# Design review: a minibinder against a GYD domain-containing protein

The target is a GYD domain-containing protein from Ignavibacteriota, and the sequence used may be just one domain of it: MQFITLVKFRRKPTKEEVEGAPKRVEAAGVKVLSAYWCLGRFDAVVISEAPNVEAVMKGFSANLDFSTSETVVAIPRAVALKLAGY

The starting design is a minibinder of 93 residues: GVTLFDLFRLLFSDDTADEILRFMLDNPPENIMVDPNGTVTIVDEGGNPVTVVPDKPPSDERLDRAFDIMFELKEENPDMNFRAIIKKDLESR

This is the structural model for those sequences.
């Protein structure tokens, strides 16, 4: 199951926090497919694959000292079209 | 202060950085995304992406500095008004 996580930083993370963040997310069983640093309404965007949303919540909770996040379920367009009968 | 040109010239040539800035003047972004390879995706106000890939991946030092510049830009521009930031940047050069 794929997820999109939109991240906002509470403060500037340290270099150690930046380098460790994907590792802490992956330790919860979340496979990071893509990650981006952003200028705009969000500070980072992470596209991931995980068994369920609980795993994603656990993975990103490890970064709560310096970040907040919002996670949505993502269905790839081809899959969504097939489910809708296209 | 730091500028979007300062960010882009860490990832691209000065000529390419200037081209991106001028493109953004005509196509104001709502989001700019940078991945671990230094690839930049510029998303306009309609949600249309344009991707610019560096000739080769930037060094870790350049990526670290790019991340610092992104935070400095956010500190200097808390509303991230891209139209104003781009216009001021081009006018200063």
């Amino acid at each position: 199951m794929q997820f999109i996580t939109l991240v906002k930083f509470r403060r500037k993370p340290t270099k150690e926090e930046v380098e460790g963040a994907p590792k802490r997310v992956e330790a919860a069983g979340v496979k990071v497919l893509s990650a981006y640093w952003c200028l705009g309404r969000f500070d980072a965007v992470v596209i991931s694959e995980a068994p369920n949303v609980e795993a994603v919540m656990k993975g990103f909770s490890a970064n709560l000292d310096f970040s907040t996040s919002e996670t949505v379920v993502a269905i790839p367009r081809a899959v969504a079209l097939k489910l809708a009968g296209y | 202060g730091v500028t979007l040109f300062d960010l882009f010239r860490l990832l691209f040539s000065d000529d390419t950085a200037d081209e991106i800035l001028r493109f953004m003047l005509d196509n104001p972004p709502e989001n700019i995304m940078v991945d671990p390879n230094g690839t930049v995706t510029i998303v306009d106000e309609g949600g249309n992406p344009v991707t610019v890939v560096p000739d080769k991946p930037p060094s870790d030092e350049r990526l670290d500095r790019a991340f610092d510049i992104m935070f400095e830009l956010k500190e200097e521009n808390p509303d991230m008004n891209f139209r104003a930031i781009i216009k001021k940047d081009l006018e200063s050069r």

The site centers on a target strand running through A35, Y36, W37 and C38 into a loop bearing L39, G40 and F42, with D43 just beyond. Alongside lie the target's F9, a loop carrying K12, P13 and T14, and a helix presenting K15, V18 and P22.

The starting binder pairs its first strand with the target's, backbone to backbone, through its I32 and V34. Its third helix lays F67, M70 and F71 on the neighboring surface, while its D64, D68 and K74 form salt bridges with the target's K15, K12 and D43, respectively.

Every structure and every effect on binding here comes from computation, so each is a reasoned guess and none is a measurement. Each step alters the parent, meaning the best design so far, and is judged against it. Edits always refer to binder residues.

## Around target L39 and D43

Step 1 is L7A, which in this binder is predicted to reduce binding. L7 sits in the binder's first helix and only grazes the target's L39, and alanine makes no lasting contact. So faint a contact hardly explains the loss. The leucine may also support the binder's own packing, where alanine would leave a gap. The parent keeps L7.

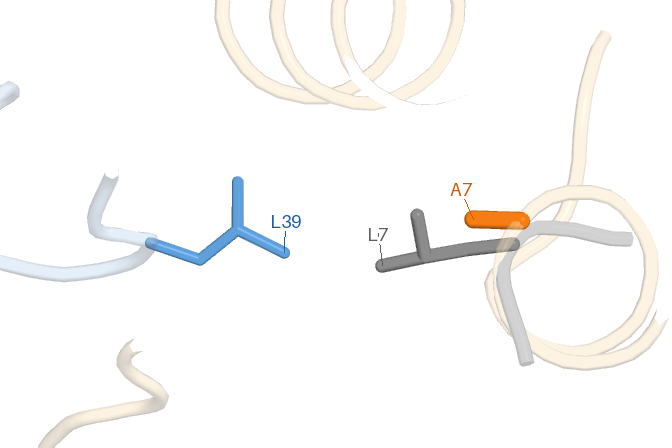
L7A beside target L39, with the old side chain in gray, the new one in orange and target residues in blue. Only one of the repeated predictions is pictured each time, with dashes for its possible hydrogen bonds; only those that persist from model to model count as bonds in the text.

Step 2 combines F5Y, V53T, K74R and E75R, and I'd call the set neutral for predicted binding. Binder positions 5, 53 and 75, in the first helix, a loop and the third helix, stay clear of the target before and after. At 74, arginine keeps the lysine's salt bridge to target D43 and its packing against L39 and D43, but loses the hydrogen bond to the C38 backbone. Keeping the positive charge may be enough, though simultaneous edits can mask one another. None is carried forward.

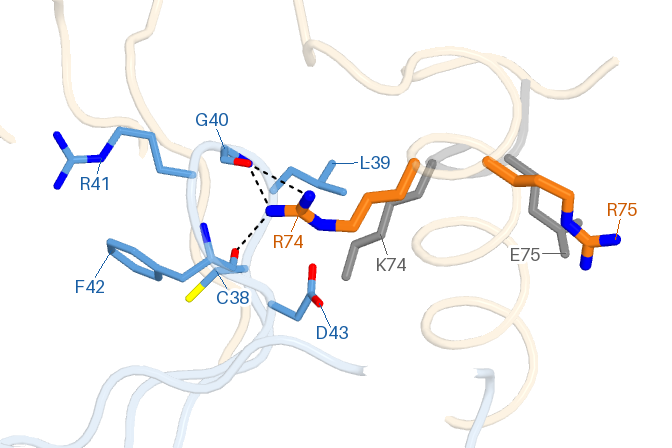
K74R and E75R, with target C38, L39, G40, R41, F42 and D43.

## The third helix across target V18 and W37

Step 3 introduces D64W, and the predicted verdict for binding is improvement. The aspartate, in the binder's third helix, offers a salt bridge to target K15. Tryptophan gives that up and lies against the target's K15, V18, E19 and W37, while binder I32 gains packing on target L39.

An exposed salt bridge competes with water and often contributes little. A broad indole ring can cover both nonpolar residues and the hydrocarbon stems of charged ones, which probably makes the trade worthwhile. The D64W design becomes the parent.

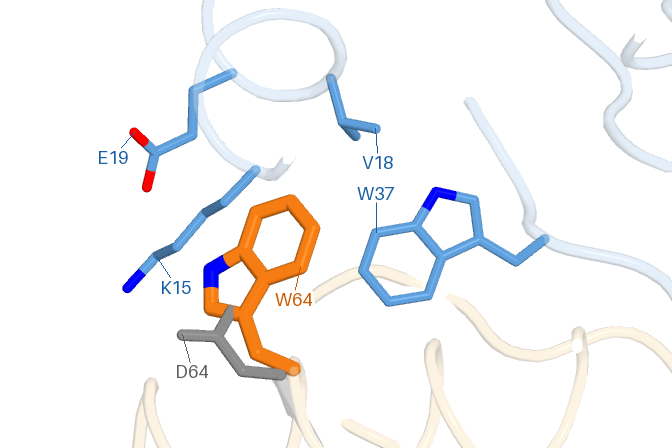
D64W, with target K15, V18, E19 and W37.

Step 4 is M70Y, and the modelled outcome for engagement of the target is a loss. The methionine, further along the same helix, rests on target W37, C38 and L39. Tyrosine packs against W37, L39 and D43 and hydrogen-bonds to D43 and the C38 backbone, and the binder's V34 and A66 now reach W37 too.

Its neighbors pay for this: binder K74 loses its own bond to C38 and its packing on L39, and binder F71 leaves target R11. The rigid ring seems to crowd a space that flexible methionine fits, so new hydrogen bonds need not be a net gain. M70 stays.

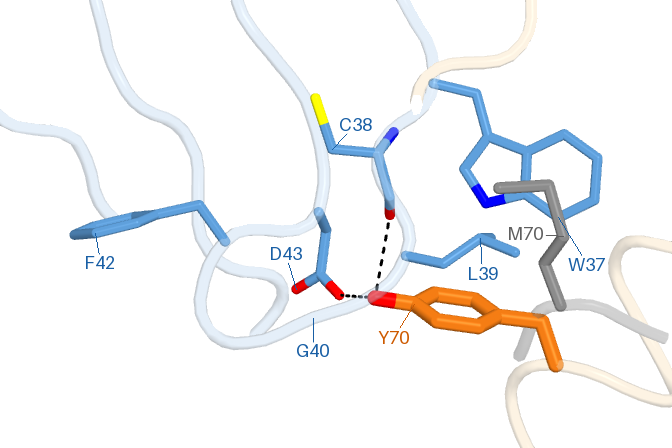
M70Y, with target W37, C38, L39, G40, F42 and D43.

## The paired strand and the target's G40 loop

Step 5, N31V, leaves predicted binding about level with the parent. The asparagine, on the binder's first strand, only brushes target C38, L39 and G40. Valine packs against target F42 instead. It suits a strand, but cannot hydrogen-bond through its side chain, and its small nonpolar contact apparently adds little. The edit is not kept.

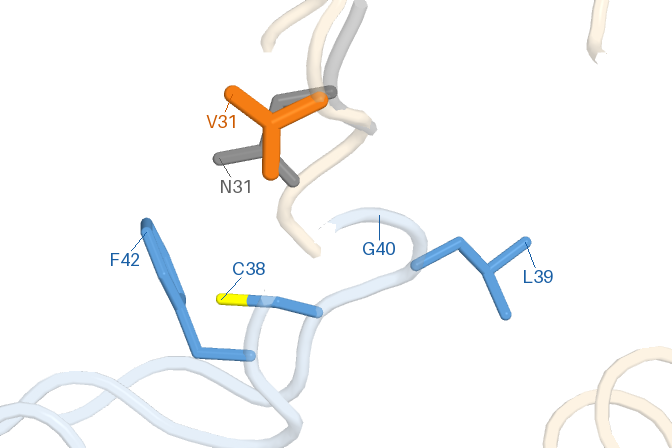
N31V, with target C38, L39, G40 and F42.

Step 6 brings I32M, V34A, P36L and W64K, which together are predicted to reduce binding severely. The variant cannot be placed reliably on the target, so its contacts are unknown. In the parent, I32 and V34 make the backbone bonds to target L39 and W37, the loop residue P36 skims target A35, and W64 covers the patch around target V18.

Replacing two beta-branched residues may loosen the strand, and lysine at 64 both removes the ring and brings a positive charge near target K15. No single edit can be blamed, and all are dropped.

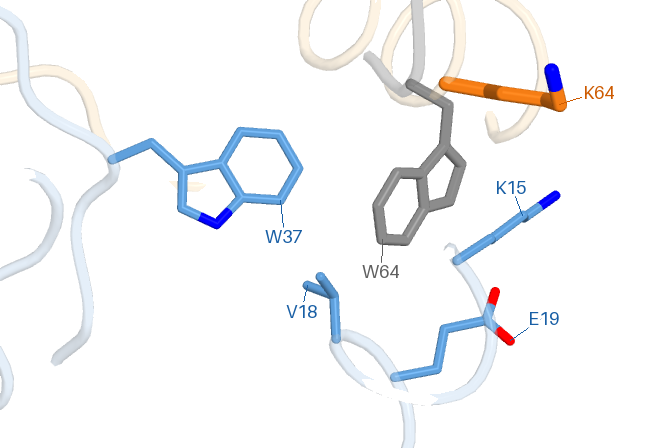
W64K laid onto the parent's pose, with target K15, V18, E19 and W37.

Step 7 is N31D, which I'd call a winner for predicted binding. Where asparagine makes only glancing contact, aspartate hydrogen-bonds to the backbone of target L39 and G40 and sits against G40. Binder K74 adds bonds to the backbone of target G40 and F42, losing its packing on D43 but keeping the salt bridge. Binder L73 settles onto target L39.

A carboxylate is a strong acceptor for the backbone NH groups that a loop leaves exposed. Asparagine is a weaker acceptor and valine's side chain is none at all, which plausibly explains the difference among the three. D31 joins W64 in the parent.

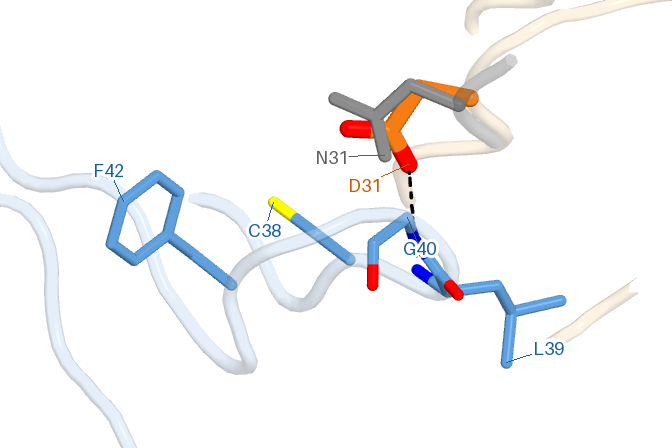
N31D, with target C38, L39, G40 and F42.

## The helices flanking target L39

Step 8 introduces K74R alone, and the predicted verdict for binding is no change. The parent's lysine bonds to the backbone of target C38, G40 and F42, packs against L39 and pairs with D43. Arginine does all this, adding a bond to the L39 backbone and packing on D43, while binder L73 slips off L39. As step 2 suggests, either long, positive side chain seems to serve. K74 stays.

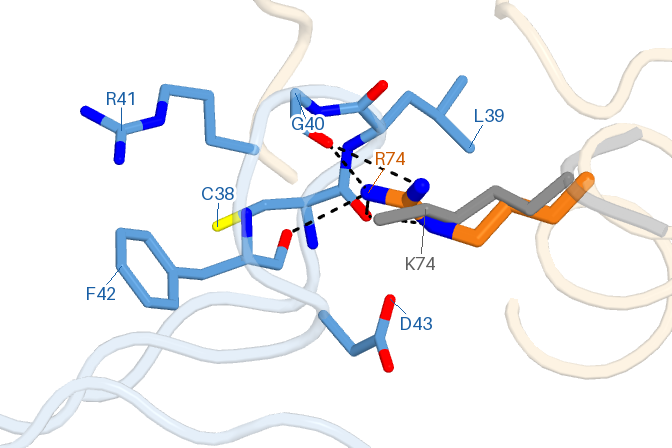
K74R, with target C38, L39, G40, R41, F42 and D43.

Step 9 combines D35N, F67Q, M70H and L73E, and the modelled outcome is a large loss of engagement, with no dependable bound arrangement. In the parent, D35 on the binder's strand lies against target Y36. On the third helix, F67 covers target F9, P13, V18 and W37, M70 covers W37, C38 and L39, and L73 meets L39.

Turning that greasy helical face polar is the likely cause, since polar groups are costly to bury without partners. The individual shares are unknown, and the parent stands.

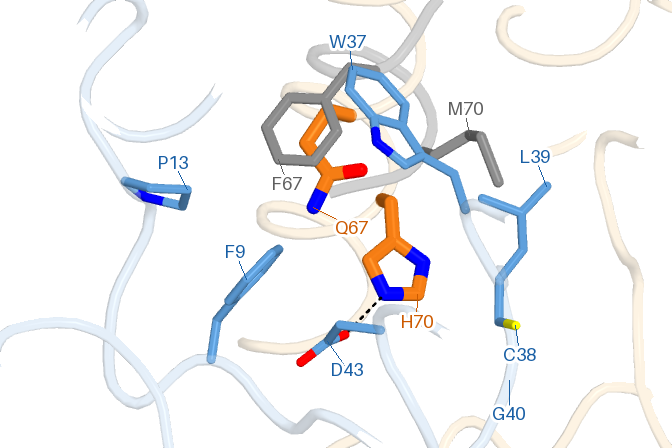
F67Q and M70H, with target F9, P13, W37, C38, L39, G40 and D43.

Step 10, L7Y, is a predicted regression from the parent. Tyrosine reaches from the first helix to pack against target L39, which leucine only grazes, but other contacts shift. Binder D31 loses its packing on target G40, binder M70 leaves target W37, and binder W64 trades target T14 for E19 and W37.

With both a smaller and a larger residue faring worse, leucine may be the size that holds this part of the binder in place. It is retained.

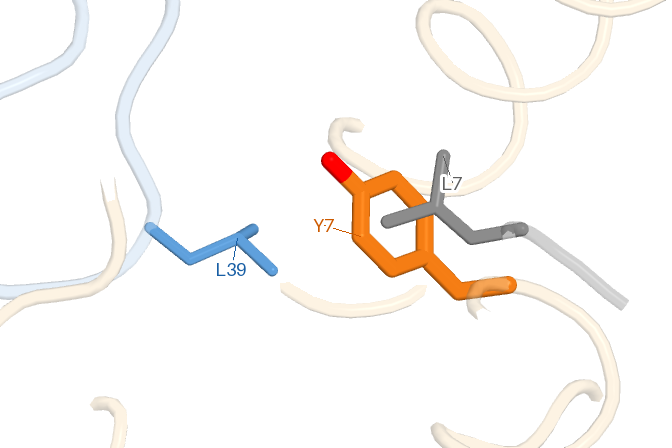
L7Y beside target L39.

Step 11 is L73K, which in this binder is not expected to alter binding appreciably. Leucine, on the third helix, packs against target L39, whereas lysine makes only slight contact. The position probably lies at the rim, where a charged tip can point into water and the lost packing matters little. L73 stays.

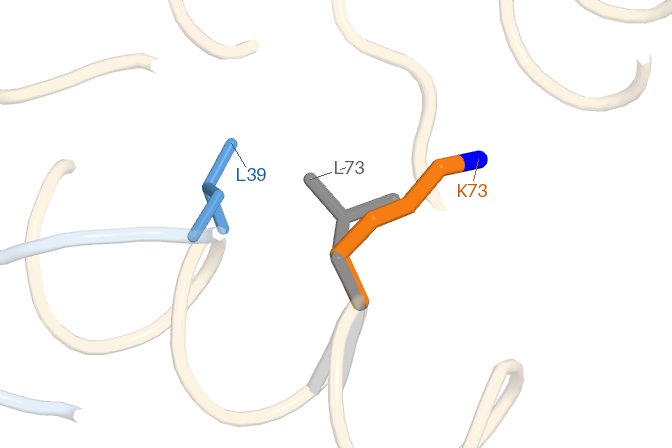
L73K beside target L39.

Step 12 is L4F, and I'd call it neutral for predicted binding. The leucine, in the binder's first helix, just reaches target L39, and phenylalanine packs against it more fully. Binder I32, M70, M80 and F82 already surround L39, so there may be little surface left to bury. The parent is unchanged.

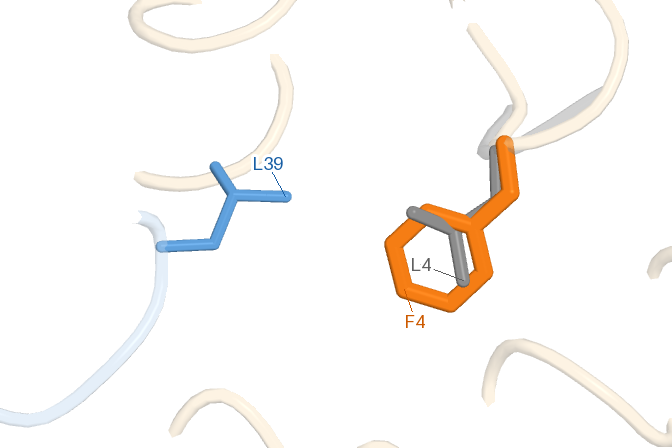
L4F beside target L39.

## The margins at target A35 and K12

Step 13 introduces L25A, P36F, D68N and F71Q together, and the predicted verdict for binding is improvement. Position 25, in the binder's second helix, has no lasting target contact either way. In the loop after the strand, phenylalanine at 36 packs against target A35 and W37, where proline only skims A35.

On the third helix, N68 replaces the salt bridge to target K12 with a hydrogen bond. Q71 keeps contact with target F9 but gives up the phenylalanine's contacts with R11 and K12. Binder K74 also loses its bond to the target's G40 backbone.

The new aromatic packing at 36 is an appealing explanation, and polar residues may suit the charged margin near K12, but no edit is isolated. All four enter the parent.

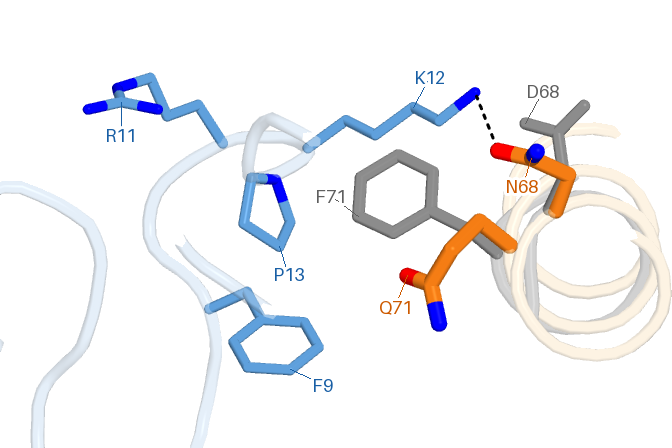
F71Q and D68N, with target F9, R11, K12 and P13.

## The center, from target W37 to D43

Step 14 combines V34N, F36L, F67L and M80I, and the modelled outcome for engagement is a heavy loss. No trustworthy complex emerges. In the parent, V34 pairs with the backbone of target W37, F36 covers A35 and W37, F67 spans F9, P13, V18 and W37, and the loop residue M80 rests on L39.

Asparagine favors strands less than valine does, and leucine covers less area than phenylalanine, so several supports around target W37 may weaken at once. The set is discarded.

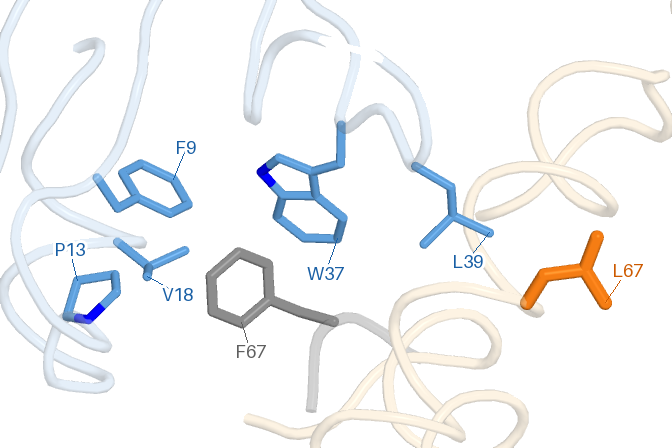
F67L laid onto the parent's pose, with target F9, P13, V18, W37 and L39.

Step 15, K74E, is a predicted setback from the parent. Glutamate still packs against target L39, but loses the lysine's bonds to the C38 and F42 backbone and puts a negative charge beside target D43. Binder D31 lets go of the target's L39 and G40 backbone, and binder I32 loses its packing on L39.

Binder E30 gains packing and a salt bridge with target R41, and D31 bonds to the R41 backbone, but these do not make up the difference. Since arginine is tolerated, the positive charge and its hydrogen-bond donors appear to be what matters. K74 is retained.

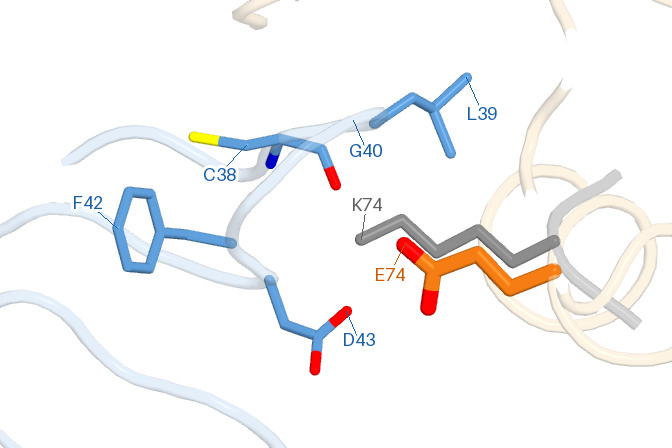
K74E, with target C38, L39, G40, F42 and D43.

Step 16 brings L7F, M33L, Q71F and F82L, a set predicted to reduce binding. F7 packs against target L39 more fully than leucine does, and L33 keeps the methionine's contacts with target Y36 and C38. F71 adds target K12 and P13 to its contact with F9. In the fourth helix, L82 only grazes target L39, where phenylalanine covers L39 and G40.

Binder M70 also leaves target C38, and binder L73 and K74 stop packing on L39. In return, K74 gains a bond to the target's G40 backbone and packing on D43, and binder M80 meets G40. Enlarging residue 7, as in step 10, and shrinking residue 82 are both plausible causes, but cannot be separated. None of the edits is kept.

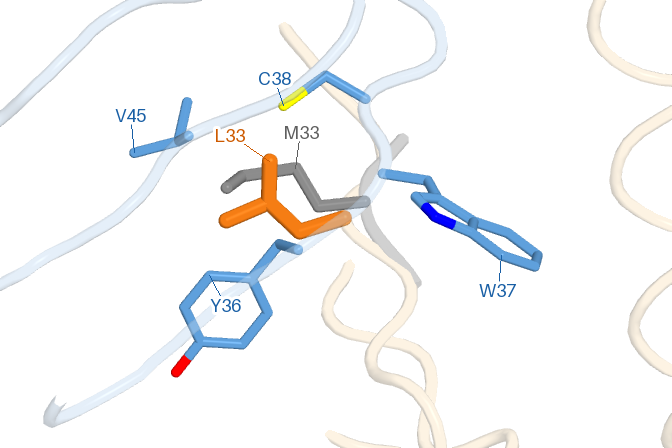
M33L, with target Y36, W37, C38 and V45.

Step 17 is L73I, which I'd call neutral for predicted binding. The leucine's packing on target L39 disappears, and isoleucine makes no lasting target contact. This agrees with L73K in suggesting that the contact is dispensable. The parent stays.

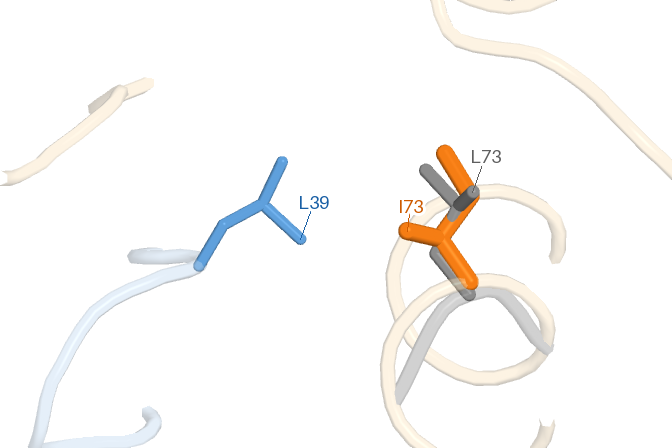
L73I beside target L39.

## The resulting design

The best design is the one from step 13, carrying L25A, N31D, P36F, D64W, D68N and F71Q: GVTLFDLFRLLFSDDTADEILRFMADNPPEDIMVDFNGTVTIVDEGGNPVTVVPDKPPSDERLWRAFNIMQELKEENPDMNFRAIIKKDLESR

It is predicted to bind far better than the starting design, and its interface is modelled with confidence. In this complex, binder W64 lies against target T14, K15 and V18, and binder L63 joins the packing around target W37.

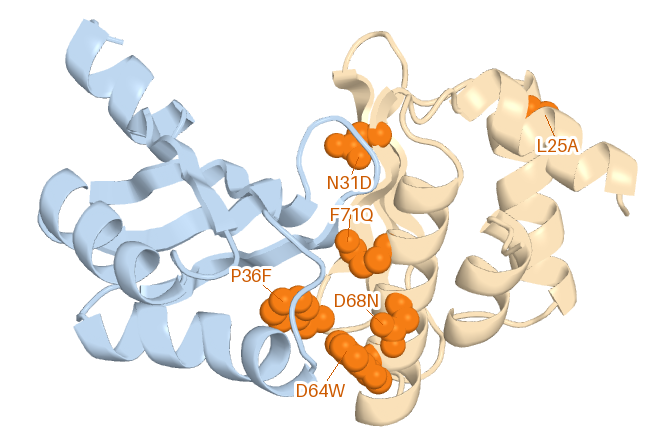
The whole final complex, with the target in pale blue, the binder in pale orange and the side chains that differ from the start as orange spheres.

## What this target wants

The predictions favor a binder strand paired with the backbone of target W37 and L39, with a nonpolar helical face beside it. Binder I32 and V34 supply the pairing, F67 and M70 cover the surface around target W37, and M80 and F82 close over target L39. Apart from M70, these are altered only in groups, so keeping them is a cautious reading.

The clearest single-position preferences are aspartate at binder 31 for the backbone of the target's G40 loop, tryptophan at 64 for the patch around target K15 and V18, and lysine or arginine at 74 for target D43. Flexible methionine is preferred to tyrosine at 70, and leucine to alanine or tyrosine at 7. F36, N68 and Q71 are favored as a package with A25, while positions 4 and 73 tolerate the single substitutions tried.

The predictions argue against a negative charge facing target D43, against making the central helical face polar, and against weakening the strand and its aromatic neighbors together. Extra bulk around target L39 brings no predicted gain, and a new contact is best judged alongside the ones it displaces.